The target is the carrier domain of gramicidin S synthase 1 from Brevibacillus brevis. The binder, an antibody Fv, is modelled on a site made up of several helices and their adjoining loops.

Target sequence: APRNEIEETLVTIWQDVLGIEKIGIKDNFYALGGDSIKAIQVAARLHSYQLKLETKDLLKYPTIDQLVHYIKDSK

Starting design: VH: QVQLQQSGPELVRPGVSVKISCKGSGHTSTSTLLHWVRQSHVKSLEWIGVILPYLENTNYNQRFKGKATMTVDKSSSTAYLELARLTSEDSAIYYCSRPKYATSIGMDYWGQGTTLTVSS VL: DIMLTQSPLSLPVSLGDQASISCRSSQGLDDLLGYSDLEWYLQKPGQSPKLLIYKVSNRASGVPDRFSGSGSGTDFILKISRVEAEDLGVYYCFQLVNDSRTFGGGTKLEIK

The two are predicted to dock like this:
Amino acid sequence: APRNEIEETLVTIWQDVLGIEKIGIKDNFYALGGDSIKAIQVAARLHSYQLKLETKDLLKYPTIDQLVHYIKDSK
Amino acid sequence: QVQLQQSGPELVRPGVSVKISCKGSGHTSTSTLLHWVRQSHVKSLEWIGVILPYLENTNYNQRFKGKATMTVDKSSSTAYLELARLTSEDSAIYYCSRPKYATSIGMDYWGQGTTLTVSS
Amino acid sequence: DIMLTQSPLSLPVSLGDQASISCRSSQGLDDLLGYSDLEWYLQKPGQSPKLLIYKVSNRASGVPDRFSGSGSGTDFILKISRVEAEDLGVYYCFQLVNDSRTFGGGTKLEIK
Repeated sequence: APRNEIEETLVTIWQDVLGIEKIGIKDNFYALGGDSIKAIQVAARLHSYQLKLETKDLLKYPTIDQLVHYIKDSK
Repeated sequence: QVQLQQSGPELVRPGVSVKISCKGSGHTSTSTLLHWVRQSHVKSLEWIGVILPYLENTNYNQRFKGKATMTVDKSSSTAYLELARLTSEDSAIYYCSRPKYATSIGMDYWGQGTTLTVSS
Repeated sequence: DIMLTQSPLSLPVSLGDQASISCRSSQGLDDLLGYSDLEWYLQKPGQSPKLLIYKVSNRASGVPDRFSGSGSGTDFILKISRVEAEDLGVYYCFQLVNDSRTFGGGTKLEIK
């Protein structure tokens, strides 16, 4: 379950892009049916929230938990 | 209940700067986007930009780069829009707005507007 | 910049009429998955704008079901099935593609 609003935002984006209602913060994006096109859309959606990630970051950090830590640490 | 309270109307001479405030109350969050929009009779609604208070990331409409500066004071839940080198073309009602949820990007809640009049 | 052209500029109606407002974009708004981020706002006289529709067809909280949105690509429509007095005002479309954000010029819904 999401523990803060940034995690909630990522869950919402993944639900929309992947077409899945149940998303856990430790679920792997690619195991849930993610691919390179959907990763591009996740990055584009995040940019609309002023959360700047590149698609390559999703390869390095394929779970919401990992992405949130990356975002918070990068400032 | 979320409320966005803006500072009062401004009447200023050309060439000066003005700083408009937008204070949030109720269910507020630094992870929720805050938009600035202006409305004039000539150009109607124009999106100025958006700020994410948590990271202070900004995105400005190209037409307002160099004109507008968005800042926040996270401790007081107050956002600011500074407008520089004002001309009569900057006379408008300025609105702040935010989504209902941090997970949204739309402009659900709007401030009451701040009327800026730049005299000739 | 992505330009949004609304038509008509003014739409006179009788109460109870059906109304349709068009928003045309200078370039396609669909993402790689075929979805668009297009919103509709209503500004009633003397008030701040109010969100009606997000993501083309989703009604915002508290918006009556007589409002519906549709469209894709470059062509989008807002429909009001039975116009009520509280629906009068100026309607704006708004697009949110990547870093671009623009409003349409507005359509005034008014009594004949």

Binder residues are marked HC (heavy chain) or LC (light chain), unmarked residues belong to the target, and numbering is sequential along each chain. All structures and effects on binding here are computed predictions, with no laboratory measurement behind them. Each mutant is made from, and compared with, the incumbent, the best design so far.

Q: Does changing HC tyrosine 54 to tryptophan make a weaker binder?

A: Not weaker, just equivalent in the prediction, so the incumbent stays. In CDR-H2, tyrosine rests against Ile6, and the larger ring also reaches Leu51 and Lys72. Meanwhile LC Asp99 loses its hydrogen bond to His47, which may offset the added packing.

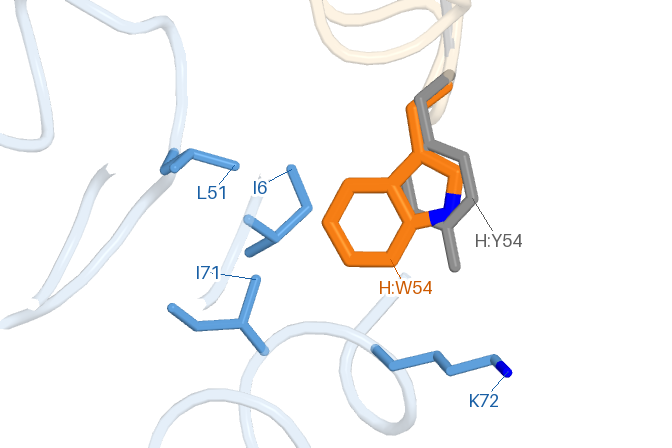
HC tyrosine 54 (gray) to tryptophan (orange), with target residues Ile6, Leu51, Ile71 and Lys72 in blue. Throughout, dashed lines are the polar contacts of just the one model drawn; a bond that most other predictions lack is treated as absent in the text.

Q: The HC tyrosine 101 to arginine mutant and the incumbent bind about equally. True or false?

A: False; the mutant is predicted to bind better and becomes the incumbent. Neither residue at this CDR-H3 position keeps a steady contact with the target, so the contacts leave the gain unexplained.

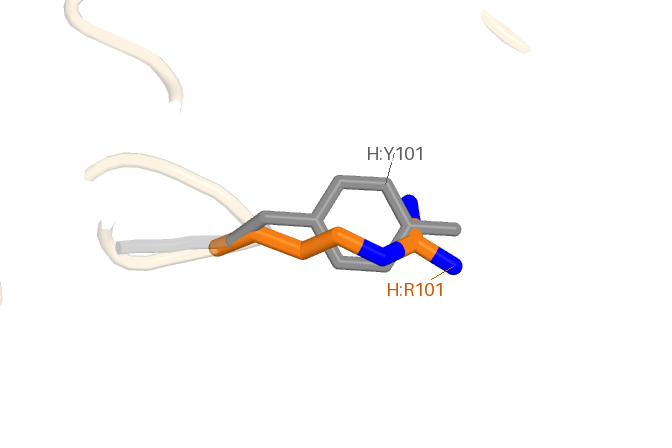
HC tyrosine 101 to arginine, with no target residue close enough to show.

Q: Should the LC tyrosine 35 to serine mutant bind worse than the incumbent?

A: No, it is expected to bind about the same, and is not kept. Both side chains only graze Arg45 from CDR-L1, suggesting that the ring contributes little in this pose. Nearby, LC Leu32 trades packing against Gln41 for a backbone hydrogen bond to it.

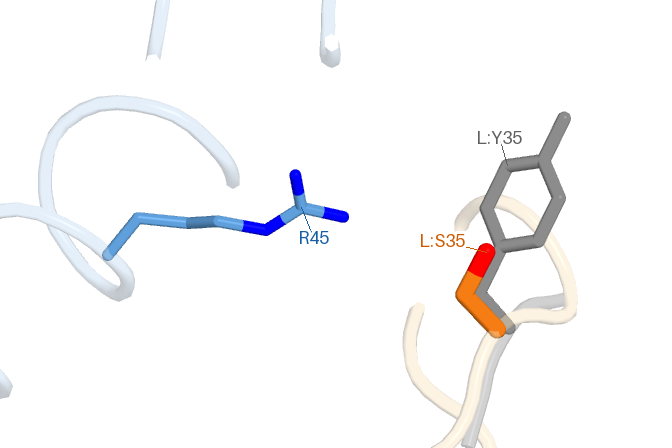
LC tyrosine 35 to serine, beside Arg45.

Q: With HC isoleucine 105 changed to leucine, would the binder hold on more firmly?

A: Yes, more firmly as modelled, and this mutant takes over. Both isomers lie against Ser48 and Tyr49 from CDR-H3. Leucine branches farther from the backbone and may fit that surface better. The gain comes despite lost contacts, from HC Ser31 and HC Tyr54 to Pro2 and from LC Leu32 to Ile37.

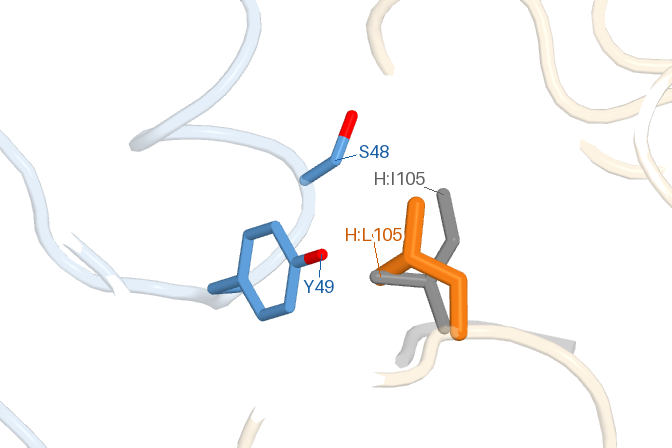
HC isoleucine 105 to leucine, with Ser48 and Tyr49.

Q: If LC serine 100 to threonine were the only difference from the incumbent, would binding remain the same?

A: Yes, predicted binding stays about level, and serine remains. Neither CDR-L3 residue steadily touches the target. Elsewhere, LC Leu32 regains Ile37 and LC Arg101 hydrogen-bonds to the Ser48 backbone, without evident benefit.

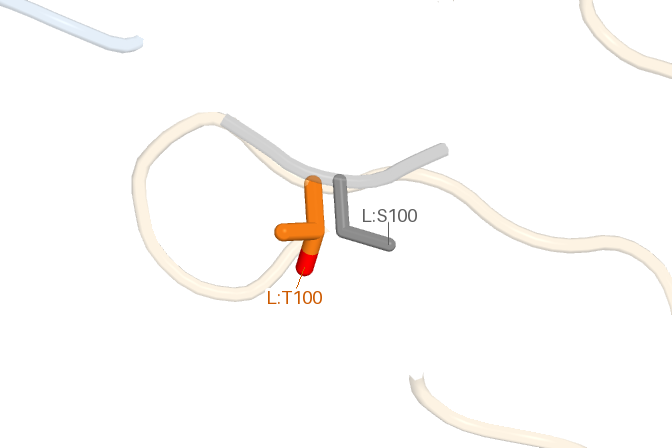
LC serine 100 to threonine, with no target residue near enough to draw.

Q: Does LC leucine 38 to phenylalanine improve binding?

A: No, computed binding is about the same, so leucine stays. The aromatic ring, like the leucine, finds no lasting partner on the target. The same indirect contacts with Ile37 and Ser48 appear as in the previous mutant.

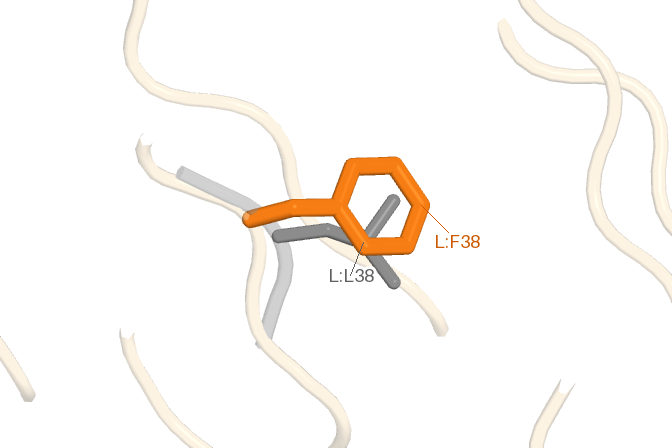
LC leucine 38 to phenylalanine, with no target residue in range.

Q: Might HC serine 31 to arginine make this a weaker binder?

A: Yes, it is predicted to be weaker, and is dropped. Both CDR-H1 residues sit against Glu5, but arginine forms no salt bridge despite the opposite charge. Its bulk may be awkward here, though the contacts show no clear cause.

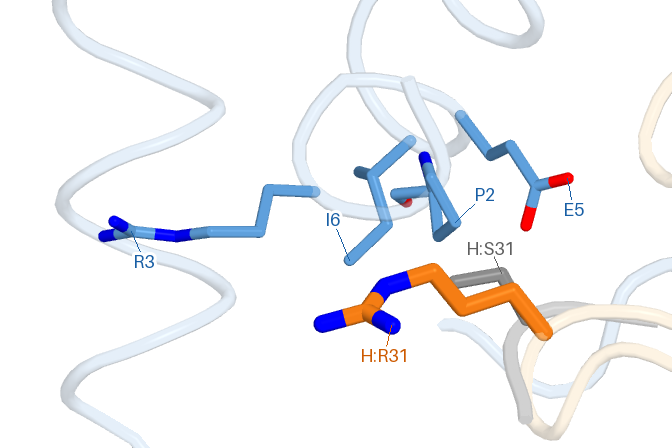
HC serine 31 to arginine, with Pro2, Arg3, Glu5 and Ile6.

Q: HC leucine 105 to histidine leaves binding about equal. True or false?

A: False; modelled binding is worse, and leucine stays. Histidine still lies against Ser48 and Tyr49 and adds hydrogen bonds to Ser48, but the HC Ala102 backbone loses its bond to Thr9. The new bonds may not repay the cost of taking a polar ring out of water and disturbing the loop.

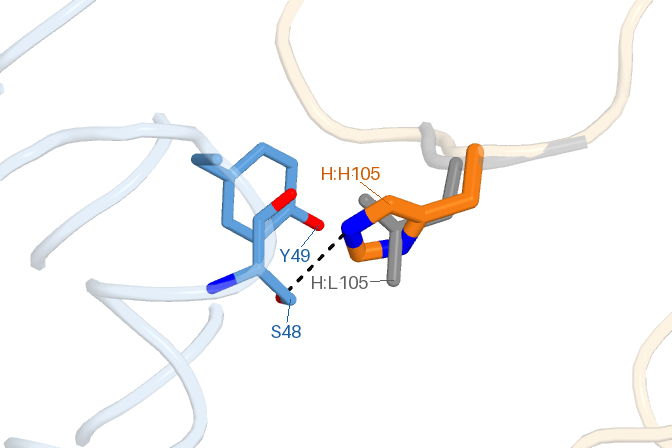
HC leucine 105 to histidine, with Ser48 and Tyr49.

Q: Should the LC lysine 55 to asparagine mutant bind worse than the incumbent?

A: Yes, it is expected to bind worse, and is discarded. The CDR-L2 lysine forms a salt bridge with Asp16, whereas the shorter, neutral asparagine makes no stable contact. Losing that charge pair probably outweighs the contacts gained elsewhere with Ile37 and Ser48.

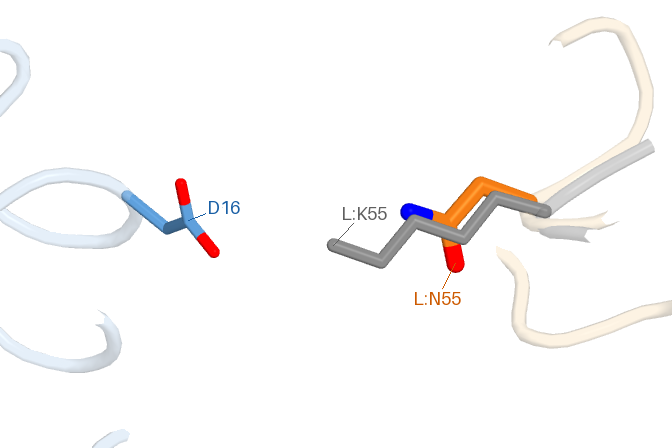
LC lysine 55 to asparagine, near Asp16.

Q: Would HC threonine 58 to serine give a firmer hold?

A: No, the predicted hold is about as firm as before, and the incumbent stands. Threonine only brushes Gln50, while serine hydrogen-bonds to Lys52 through its own backbone, a kind of bond that requires no particular side chain.

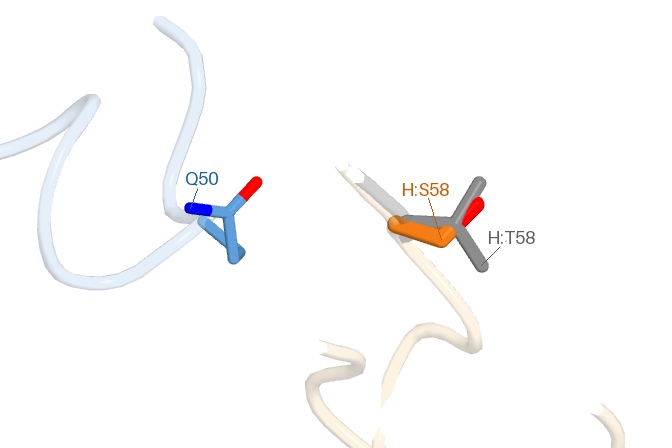
HC threonine 58 to serine, near Gln50.

Q: If LC leucine 33 to isoleucine were the sole mutation, would binding remain the same?

A: Yes, roughly, by prediction, so it is not adopted. Leucine nestles against Val17 and Gln41, whereas isoleucine merely skims Gln41. Elsewhere, contacts with Pro2 and Ser48 appear as HC Tyr54 leaves Lys72, so gains and losses may cancel.

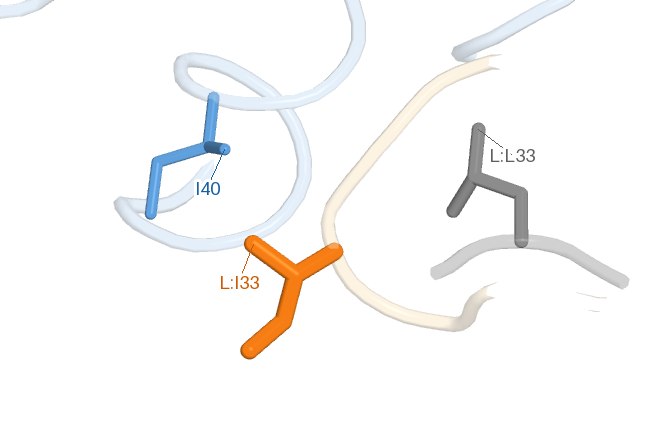
LC leucine 33 to isoleucine near Ile40, with the old binder overlaid on the new pose.

Q: Does HC asparagine 59 to glycine make the binder bind better?

A: No, computed binding hardly moves, and asparagine stays. Either residue makes only glancing contact with Gln50, which suggests that this CDR-H2 side chain carries little of the interface.

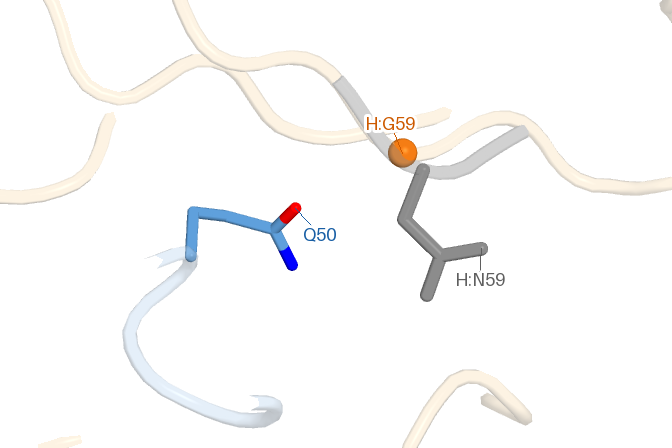
HC asparagine 59 to glycine, near Gln50.

Q: Is the binder weaker after changing HC threonine 103 to arginine?

A: Not weaker, just comparable as modelled, so threonine is retained. Side-chain packing shifts from Glu8 to Thr9 and Thr12, while the hydrogen bond from this residue's backbone to Tyr49 survives. That may be why such different side chains are tolerated.

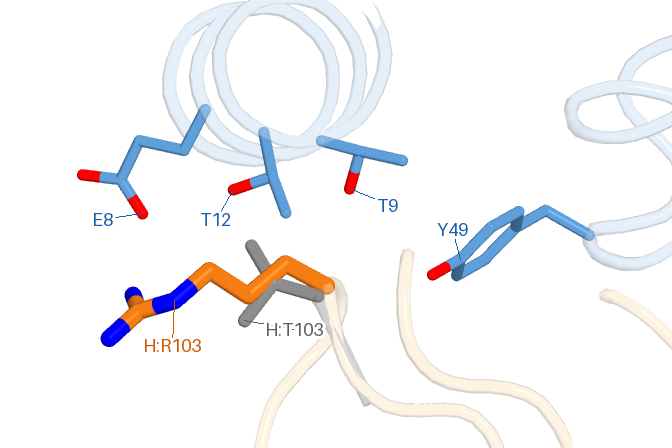
HC threonine 103 to arginine, with Glu8, Thr9, Thr12 and Tyr49.

Q: The HC leucine 52 to isoleucine mutant binds about as well as the incumbent. True or false?

A: False; it is predicted to bind far worse, and is rejected. Both isomers press against Gln50 and Leu51, but HC Asn57 loses its packing with Gln50, HC Leu55 moves from Lys75 to Ile6, and LC Asp31 leaves Gln41. New contacts with Glu5 and Arg45 do not compensate. Branching next to the backbone may unsettle CDR-H2.

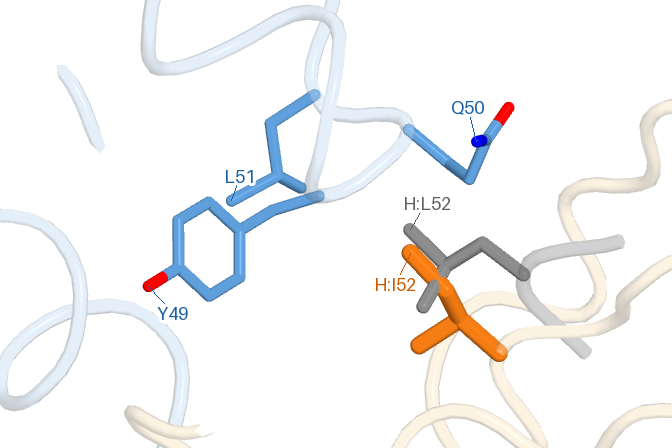
HC leucine 52 to isoleucine, with Tyr49, Gln50 and Leu51.

Q: Should the LC glycine 34 to valine mutant bind worse than the incumbent?

A: No, it is expected to bind better, and becomes the incumbent. Glycine has no steady contact and valine only grazes Ala44, but their CDR-L1 neighbours change partners. LC Tyr35 settles against Ala44 and Arg45, LC Leu33 moves from Val17 to Ile40, and LC Asp31 gives up Gln41 and its salt bridge with Arg45. Being less flexible than glycine, valine may favor a better-packed loop shape.

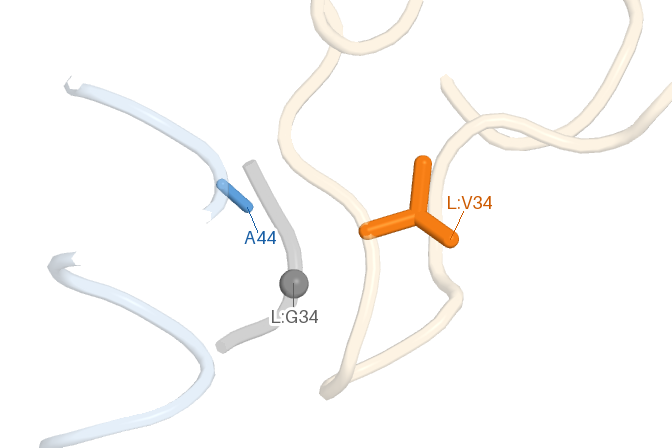
LC glycine 34 to valine near Ala44, with the old binder overlaid on the new pose.

Q: On this new incumbent, would LC leucine 33 to isoleucine give a firmer hold?

A: No, the computed hold is again about as firm, and leucine stays. Both isomers now meet Ile40, which seems to accept either hydrophobic shape. HC Leu55 also picks up Ile71.

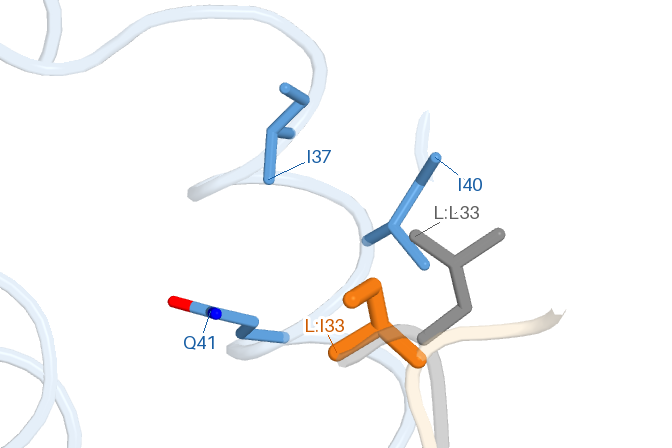
LC leucine 33 to isoleucine, with Ile37, Ile40 and Gln41.

Q: If LC tyrosine 35 to phenylalanine were the only difference, would binding remain the same?

A: Yes, predicted binding is about the same, and tyrosine stays. Phenylalanine keeps the packing against Ala44 and Arg45 and adds Ser48, suggesting that the hydroxyl is dispensable. Elsewhere, LC Asn98 loses its backbone hydrogen bond to Ser48 and HC Leu55 gains Ile71.

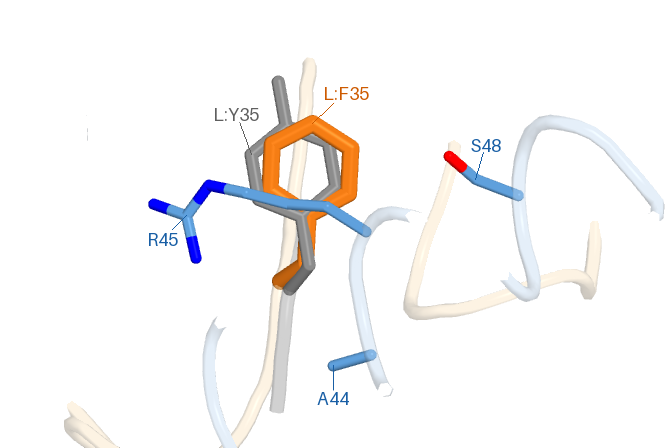
LC tyrosine 35 to phenylalanine, with Ala44, Arg45 and Ser48.

The best design overall combines HC tyrosine 101 to arginine, HC isoleucine 105 to leucine and LC glycine 34 to valine. It is predicted to bind far better than the starting design, with a confidently modelled interface.

Final design: VH: QVQLQQSGPELVRPGVSVKISCKGSGHTSTSTLLHWVRQSHVKSLEWIGVILPYLENTNYNQRFKGKATMTVDKSSSTAYLELARLTSEDSAIYYCSRPKRATSLGMDYWGQGTTLTVSS VL: DIMLTQSPLSLPVSLGDQASISCRSSQGLDDLLVYSDLEWYLQKPGQSPKLLIYKVSNRASGVPDRFSGSGSGTDFILKISRVEAEDLGVYYCFQLVNDSRTFGGGTKLEIK

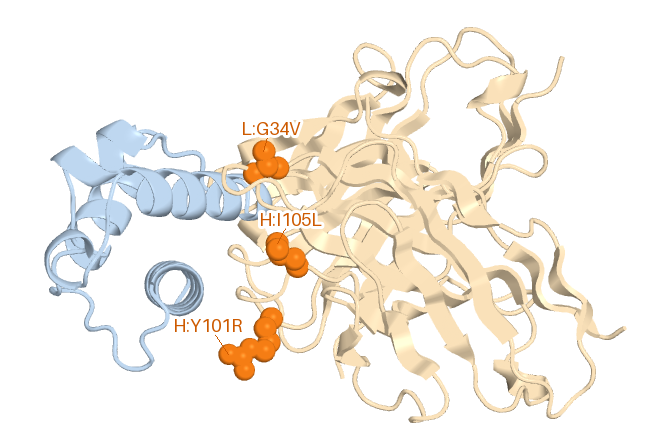
The final complex, with the target pale blue, the binder pale orange and the mutated side chains as orange spheres.

The predictions favor closely fitted hydrophobic side chains against the target stretch from Ser48 to Leu51. Leucine is preferred over isoleucine at HC 105 and especially at HC 52. Around them, HC Leu33, HC Val50 and HC Asn57 meet Gln50, and the CDR-H3 backbone hydrogen-bonds to Thr9 and Tyr49.

Along the helix from Ile40 to Arg45, they favor valine over glycine at LC 34, with leucine or isoleucine at LC 33 and tyrosine or phenylalanine at LC 35. They also favor a small serine at HC 31 and, for no reason visible in the contacts, arginine at HC 101. Lysine is preferred at LC 55, although its salt bridge with Asp16 is not among the final design's steady contacts.

The substitutions to avoid, as modelled, are isoleucine at HC 52 above all, then histidine at HC 105, arginine at HC 31 and asparagine at LC 55. An extra contact or hydrogen bond alone is a poor guide to stronger predicted binding on this surface.